A phenylalanine on a loop of the target, a TolC family protein from an Acidobacteriota bacterium, offered its aromatic ring to a 70-residue helical minibinder. All structures and effects on binding described here were computed predictions, and none was measured.

Target sequence: MKRLLCVMLLGLATLPAAEVDPSSQKLRLQIAEVERAIDHRLSEIRTDSQPIMQLGSTRGAYLDGYGAVFTLEVNLYPAAALNPFRQSYSDAEKQQLNMRKRQRLENLEAEARAILVEESAKLTALDVGEKVALAISLFHFNWEDLSGLPRQLVAAATRTALDQARAGGLTVADLKQRIGLRYF

Starting binder sequence: DDFVREVFARLYSLLMRRFDSSGVSSERRERIIAQFMKAYQLIYRKYDRGEMSEEQVEKLALRLLRRLLR

Predicted complex (target, then binder):
């Protein structure tokens, strides 16, 4: 496996194009479609006065022995209303920011489940026993109060479980029951 | 400790002055400010993790400002 990757990189000038596995190329294109779909869905999340801000773009990768993993980073509340260039904040301002991020975390949890279940339908080249994971890192400044906030949220399931969840209904309650979240 | 914040605070001041002198619309100002703030958070994280030097922060921040003012 690793020798095949090295040969692909070193032998591009001499390698016949037919040696590229068509199913691997298909999966790479499907992963790219899911990356764009995730970014689009995150941009559509609406909250009070400020949207959730995605930092960079979603990156997907296939991991041999696991499946497809999608990683991204968001700031639940960009703090623009708090003047982000101040050197210090009051305890009340820190607590207010923490509370707003905790409230928005619930929306992100629901959306992460929905994204995983719905967008995994694009991964038809993935084997049914392989997994799909969505790992969302939560940005914070070093001065923030992080009580009740994880550093990372992970939704993951097998393709089989995701297909079954999609067939069984897409209500918030259905997805919460079928798709677990891990916090780090 | 405050290096990235101070760099971006100074550039923010320059950005605001340019908006005033060039008559940039409220809508365009909001889009540019959002791009500026996103870059600030990304560079803040990279610098905090030791992935960027002070020189790299300054170079990237200035390139960002030039791009946003076109």
């Amino acid at each position: 496996m690793k020798r095949l990757l090295c040969v692909m990189l070193l032998g591009l000038a001499t390698l016949p194009a037919a040696e590229v596995d068509p199913s691997s190329q298909k999966l790479r294109l499907q992963i790219a479609e899911v990356e764009r779909a995730i970014d689009h869905r995150l941009s559509e999340i609406r909250t009070d006065s400020q949207p959730i801000m995605q930092l960079g773009s979603t990156r997907g990768a296939y991991l041999d022995g696991y499946g497809a993993v999608f990683t991204l980073e968001v700031n639940l509340y960009p703090a623009a209303a708090l003047n982000p260039f101040r050197q210090s904040y009051s305890d009340a301002e820190k607590q207010q920011l923490n509370m707003r991020k905790r409230q928005r975390l619930e929306n992100l949890e629901a959306e992460a489940r929905a994204i995983l279940v719905e967008e995994s339908a694009k991964l038809t080249a993935l084997d049914v026993g392989e997994k799909v994971a969505l790992a969302i890192s939560l940005f914070h400044f070093n001065w923030e109060d992080l009580s009740g906030l994880p550093r990372q949220l992970v939704a993951a399931a097998t393709r089989t479980a995701l297909d079954q969840a999609r067939a069984g209904g897409l209500t918030v309650a259905d997805l919460k029951q079928r798709i677990g979240l891990r916090y780090f | 400790d405050d290096f990235v914040r101070e760099v971006f605070a100074r550039l923010y001041s320059l950005l605001m002055r340019r908006f005033d002198s060039s008559g940039v619309s409220s809508e365009r100002r909001e889009r540019i400010i959002a791009q500026f703030m996103k870059a600030y958070q990304l560079i803040y994280r990279k610098y905090d993790r030791g992935e960027m030097s002070e020189e790299q922060v300054e170079k990237l921040a200035l390139r960002l400002l030039r791009r946003l003012l076109r």

That phenylalanine, F85, lay against R5, A9 and Y12 of the binder's first helix and M37 of its second. The second helix also reached the target's M53, L55, E73, F139 and F141. Each variant was compared with the parent sequence, meaning the best design up to that point.

The first variant combined S13A in helix 1 with A34F in helix 2. S13 had no stable contact, and A34 only grazed the target's M53. With both applied, predicted binding was enhanced, and this became the parent sequence. A13 stayed out of contact, while F34 rested on the target's P51 and M53. The larger ring plausibly covered nonpolar surface, although alanine's preference for helices could also have helped.

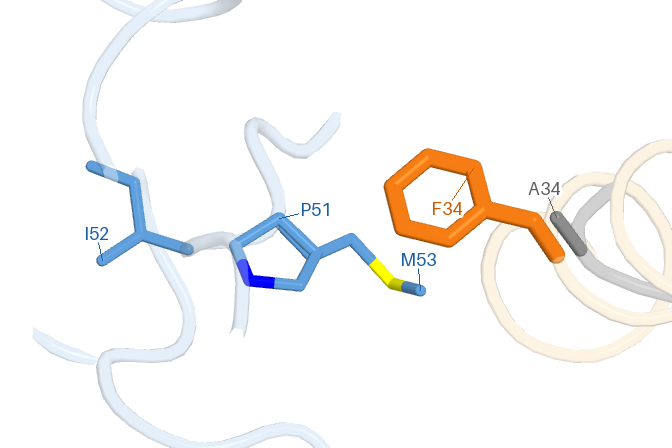
A34F beside target P51, I52 and M53, with the old side chain gray, the new one orange and target residues blue. In every panel, a dashed line is a polar contact in that particular model; only those that persist from model to model count as bonds in the text.

R5A came with L42K. R5 had hydrogen-bonded to the backbone of target F85 and lain along F85, R86 and Q87, while L42 touched target L55. Following these substitutions, the target was predicted to be bound far worse. No reliable pose emerged. Losing the arginine's reach or placing a charge against leucine could each have been responsible.

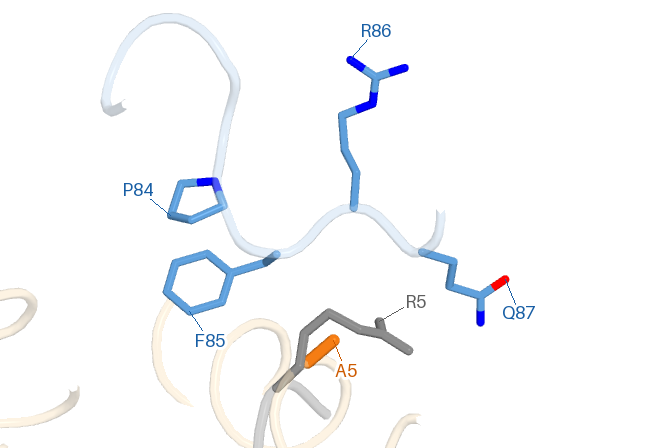
R5A, laid onto the parent's pose, near target P84, F85, R86 and Q87.

R5G removed the same arginine, and Y44N replaced a tyrosine that lay against target F139 and F141 and hydrogen-bonded to N142. In the prediction, the pair strongly disfavored complex formation. The binder could not be placed with confidence, perhaps because both helices lost contacts at once.

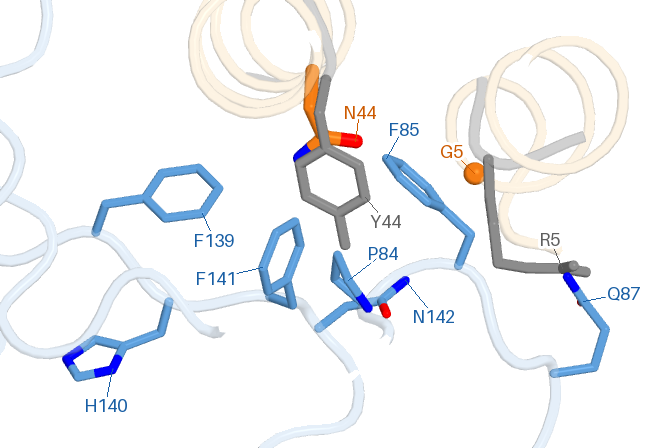
R5G and Y44N with target F85, Q87, F139, F141 and N142.

Y44V changed that tyrosine alongside Q41F. Q41 had hydrogen-bonded to target N75 amid L55, F139 and F141. With these applied, predicted binding was reduced. The pose was too uncertain to explain why, though a rigid ring may have fitted position 41 poorly.

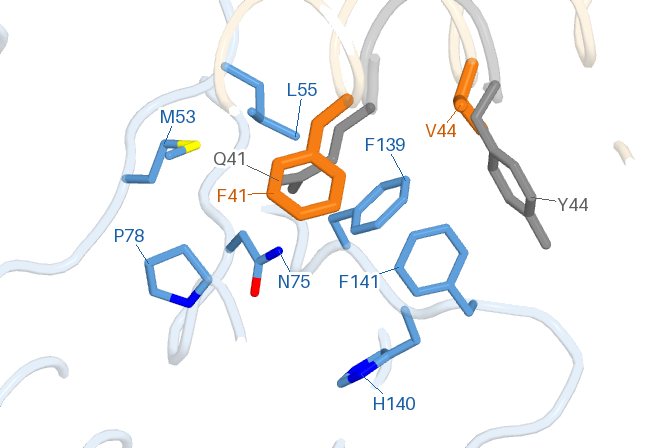
Q41F and Y44V with target L55, N75, F139 and F141.

The same two residues were then changed by Q41I and Y44N. Following this, the target was predicted to be bound far better, and the variant became the parent sequence. I41 nestled against target L55, F139 and F141, while N44 made no lasting contact. Elsewhere, the binder's Y12, F34 and M37 picked up N83, I52 and M53, respectively, while A9 and M37 lost F85 and R5 lost R86. Isoleucine probably suited the hydrophobic patch better than a polar amide did. Y44N had now appeared in opposite outcomes, a reminder that a paired result cannot be assigned to one substitution.

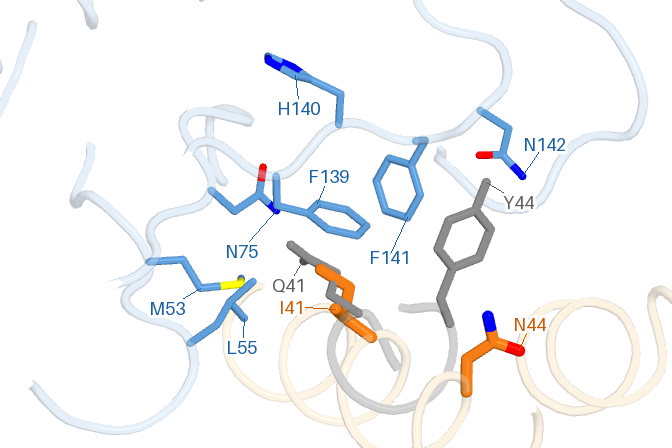
Q41I and Y44N with target L55, N75, F139, F141 and N142.

Next came F36H and R45Q in helix 2, where F36 had touched target F85 and R45 had formed a salt bridge with target E73. Together they were predicted to disfavor complex formation. H36 still met F85, but Q45 offered E73 only a hydrogen bond, and the binder's F34 lost I52. Giving up the charge pair was a plausible cost.

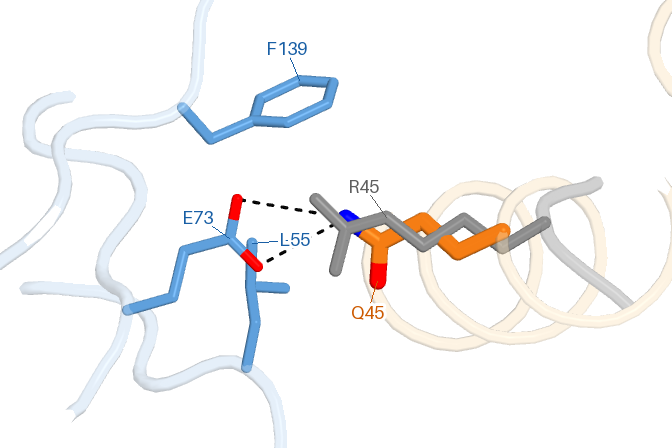
R45Q near target L55, E73 and F139.

I41Q restored glutamine against target L55, F139 and F141, and R45E reversed the charge facing E73. With both applied, predicted binding was greatly reduced. No trustworthy pose was found. Repulsion between the glutamates and a more polar residue on the hydrophobic patch may both have contributed.

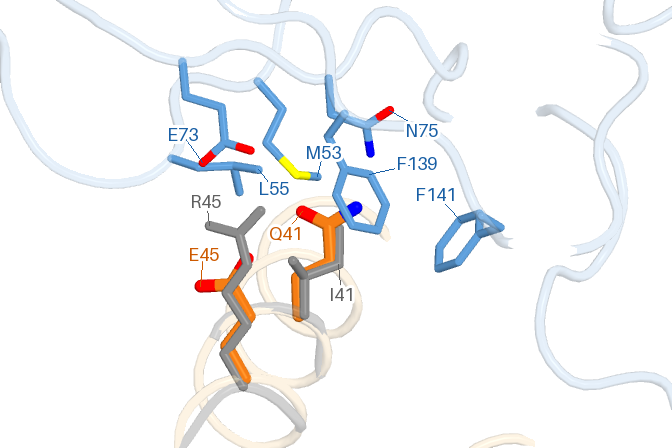
I41Q and R45E, laid onto the parent's pose, with target L55, E73, F139 and F141.

Another variant paired I33L, at a position without stable contact, with R45K at the salt bridge. Following these substitutions, the target was predicted to be bound about as well as by the parent sequence, which was retained. L33 brushed target A79, and K45 kept the bridge to E73 while also touching F139. Positive charge seemed to matter more here than which side chain carried it.

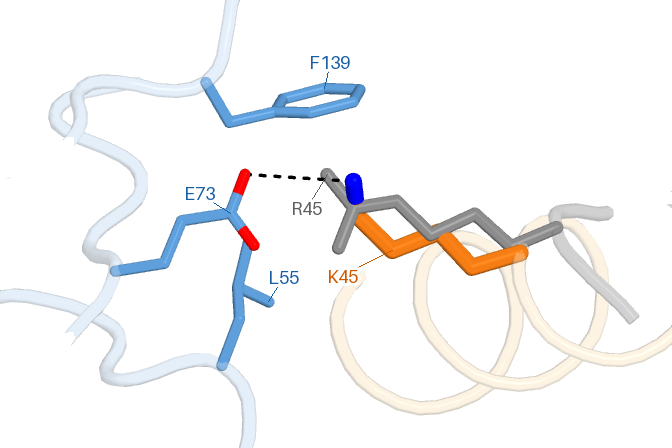
R45K near target L55, E73 and F139.

F36W enlarged a ring touching target F85, and L42V shortened a side chain resting on target L55. The combination was expected to disfavor complex formation. W36 kept F85 without gaining a partner, and V42 no longer held L55. The lost reach may have mattered, as may valine's weaker preference for helices.

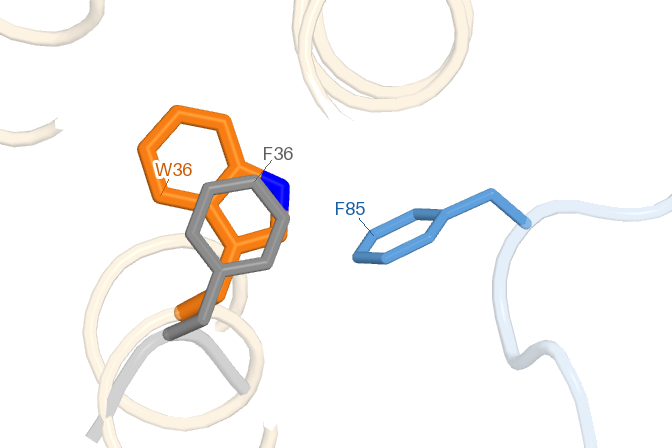
F36W beside target F85.

F34I and Y40S replaced two aromatic residues. F34 had covered target P51, I52, M53 and A79, and Y40 had spanned F85 and F141. With both applied, predicted binding was reduced. I34 met P78 and A80 instead, and S40 kept only F85. The smaller side chains probably left nonpolar surface uncovered.

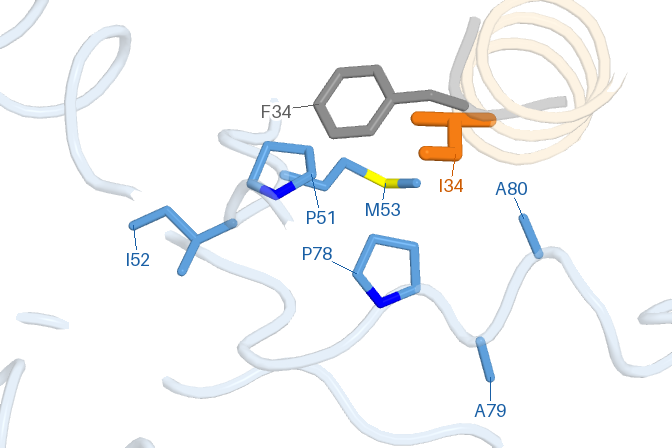
F34I with target P51, I52, M53, P78, A79 and A80.

E30Q altered a residue that hydrogen-bonded to target Q50 and touched A80, while I41V trimmed the isoleucine on L55, F139 and F141. Following this, the target was predicted to be bound less well. Q30 scarcely reached Q50, and V41 kept all three partners. The missing hydrogen bond or a looser fit from valine could have accounted for it.

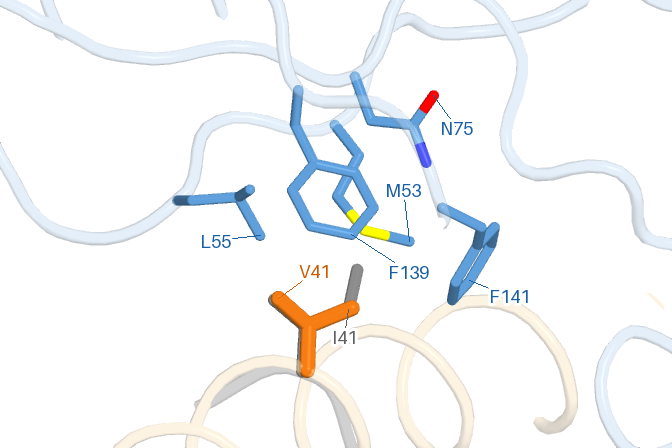
I41V with target L55, N75, F139 and F141.

A9D was tried together with F36H. A9 had only skimmed target F85, whereas F36 rested against it. The pair was predicted to favor complex formation and was carried into the parent sequence. D9 hydrogen-bonded to target N83 and leaned on F85, and H36 preserved its ring contact. The binder's R5 gained a hydrogen bond to the R86 backbone, and I41 traded F141 for N75. Since F36H had also appeared in a poorer variant, the new polar contact from D9 was an attractive explanation, though it was never isolated.

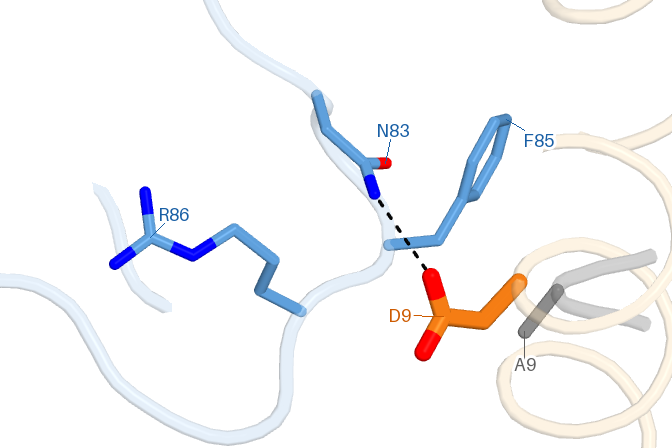
A9D with target N83, F85 and R86.

D9Y replaced that aspartate at N83 and F85, and M37T shortened a methionine touching target M53, Y77 and F141. With these applied, predicted binding was sharply reduced. Y9 kept only F85, T37 kept only M53, and the binder's R5 lost its bond to R86. Tyrosine apparently could not reproduce the aspartate's hydrogen bond, and threonine probably lacked methionine's reach.

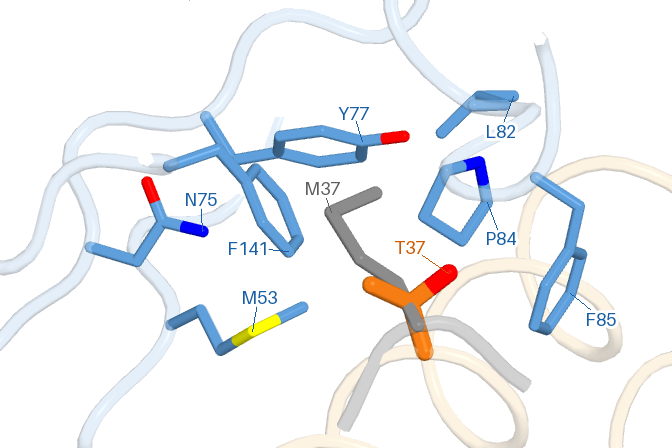
M37T with target M53, Y77, F85 and F141.

D9F changed the aspartate again, with E6M replacing a glutamate hydrogen-bonded to target Q87. Following these substitutions, the target was predicted to be bound worse. F9 lay against F85 and R86, and M6 hardly met Q87. Added nonpolar contact seemingly did not repay two lost hydrogen bonds.

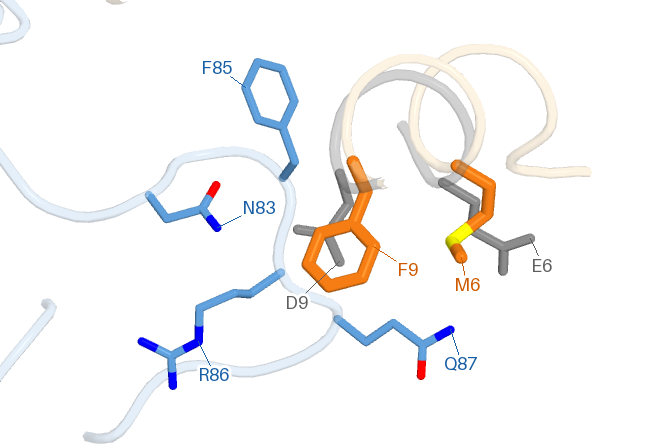
D9F and E6M with target N83, F85, R86 and Q87.

R5G was paired with Y12I. R5 had touched target F85 and bonded to the R86 backbone, while Y12 lay on N83 and F85. In the model, this strongly disfavored complex formation. The pose shifted, G5 made no stable contact, and I12 met P84 and F85. The binder's F8 lost F85, and D9 exchanged N83 and F85 for a salt bridge with R86. Helix 1 appeared to have lost its seating on the loop.

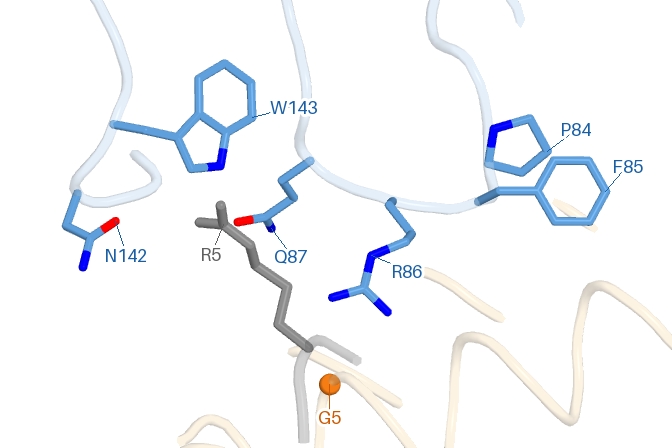
R5G near target P84, F85, R86 and Q87.

R5E and Y12T changed those same two contacts with the loop. With both applied, predicted binding was greatly reduced. E5 only grazed target F85 and Q87, T12 kept F85 alone, and D9 lost F85. Glutamate cannot donate arginine's hydrogen bond to the backbone. Every replacement of R5 had fared far worse, suggesting an important role, although each came with a second substitution.

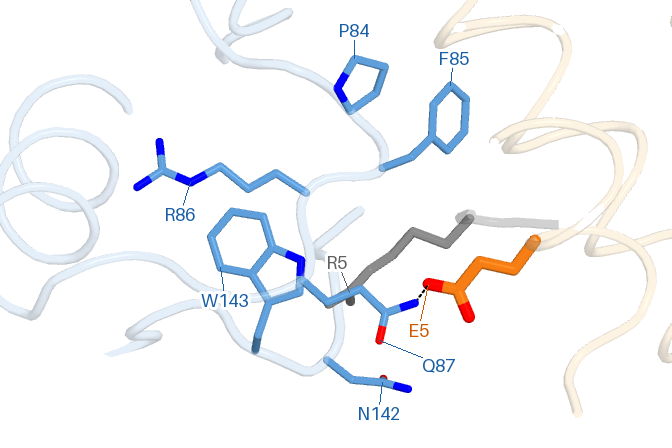
R5E near target P84, F85, R86 and Q87.

The best design overall carried A9D, S13A, A34F, F36H, Q41I and Y44N. It had a confidently modelled interface and was predicted to bind far better than the starting design.

Final binder sequence: DDFVREVFDRLYALLMRRFDSSGVSSERRERIIFQHMKAYILINRKYDRGEMSEEQVEKLALRLLRRLLR

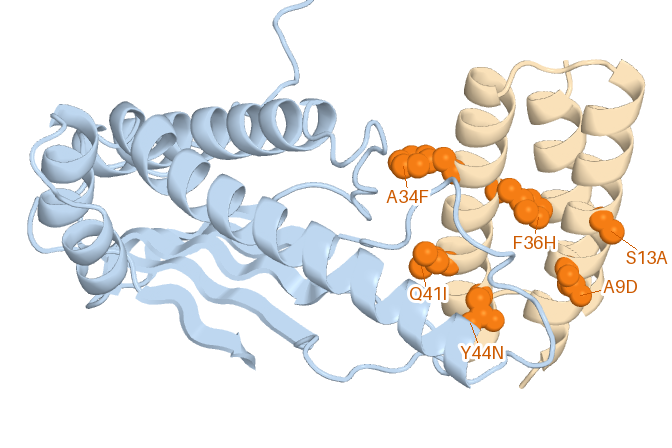
The final complex, with the target pale blue, the binder pale orange and side chains that differ from the start as orange spheres.

The predictions favored a binder that surrounded target F85 with F8, Y12, H36 and Y40 and secured its loop through polar side chains: R5 to the R86 backbone, E6 to Q87 and D9 to N83. Along helix 2, they favored an aromatic ring at 34 over target P51, I52 and M53, a long nonpolar residue at 37, and isoleucine at 41 against L55 and F139. E30 hydrogen-bonded to target Q50, K38 to the Q54 backbone, and either arginine or lysine at 45 paired with E73. Position 44 needed no direct contact once I41 was present.

With the caution that substitutions were always tested in pairs, the predictions argued against replacing R5, putting an aromatic ring at 9, shrinking the side chains at 12, 34, 37 or 40, exchanging I41 or L42 for polar or shorter residues, and removing or reversing the positive charge at 45.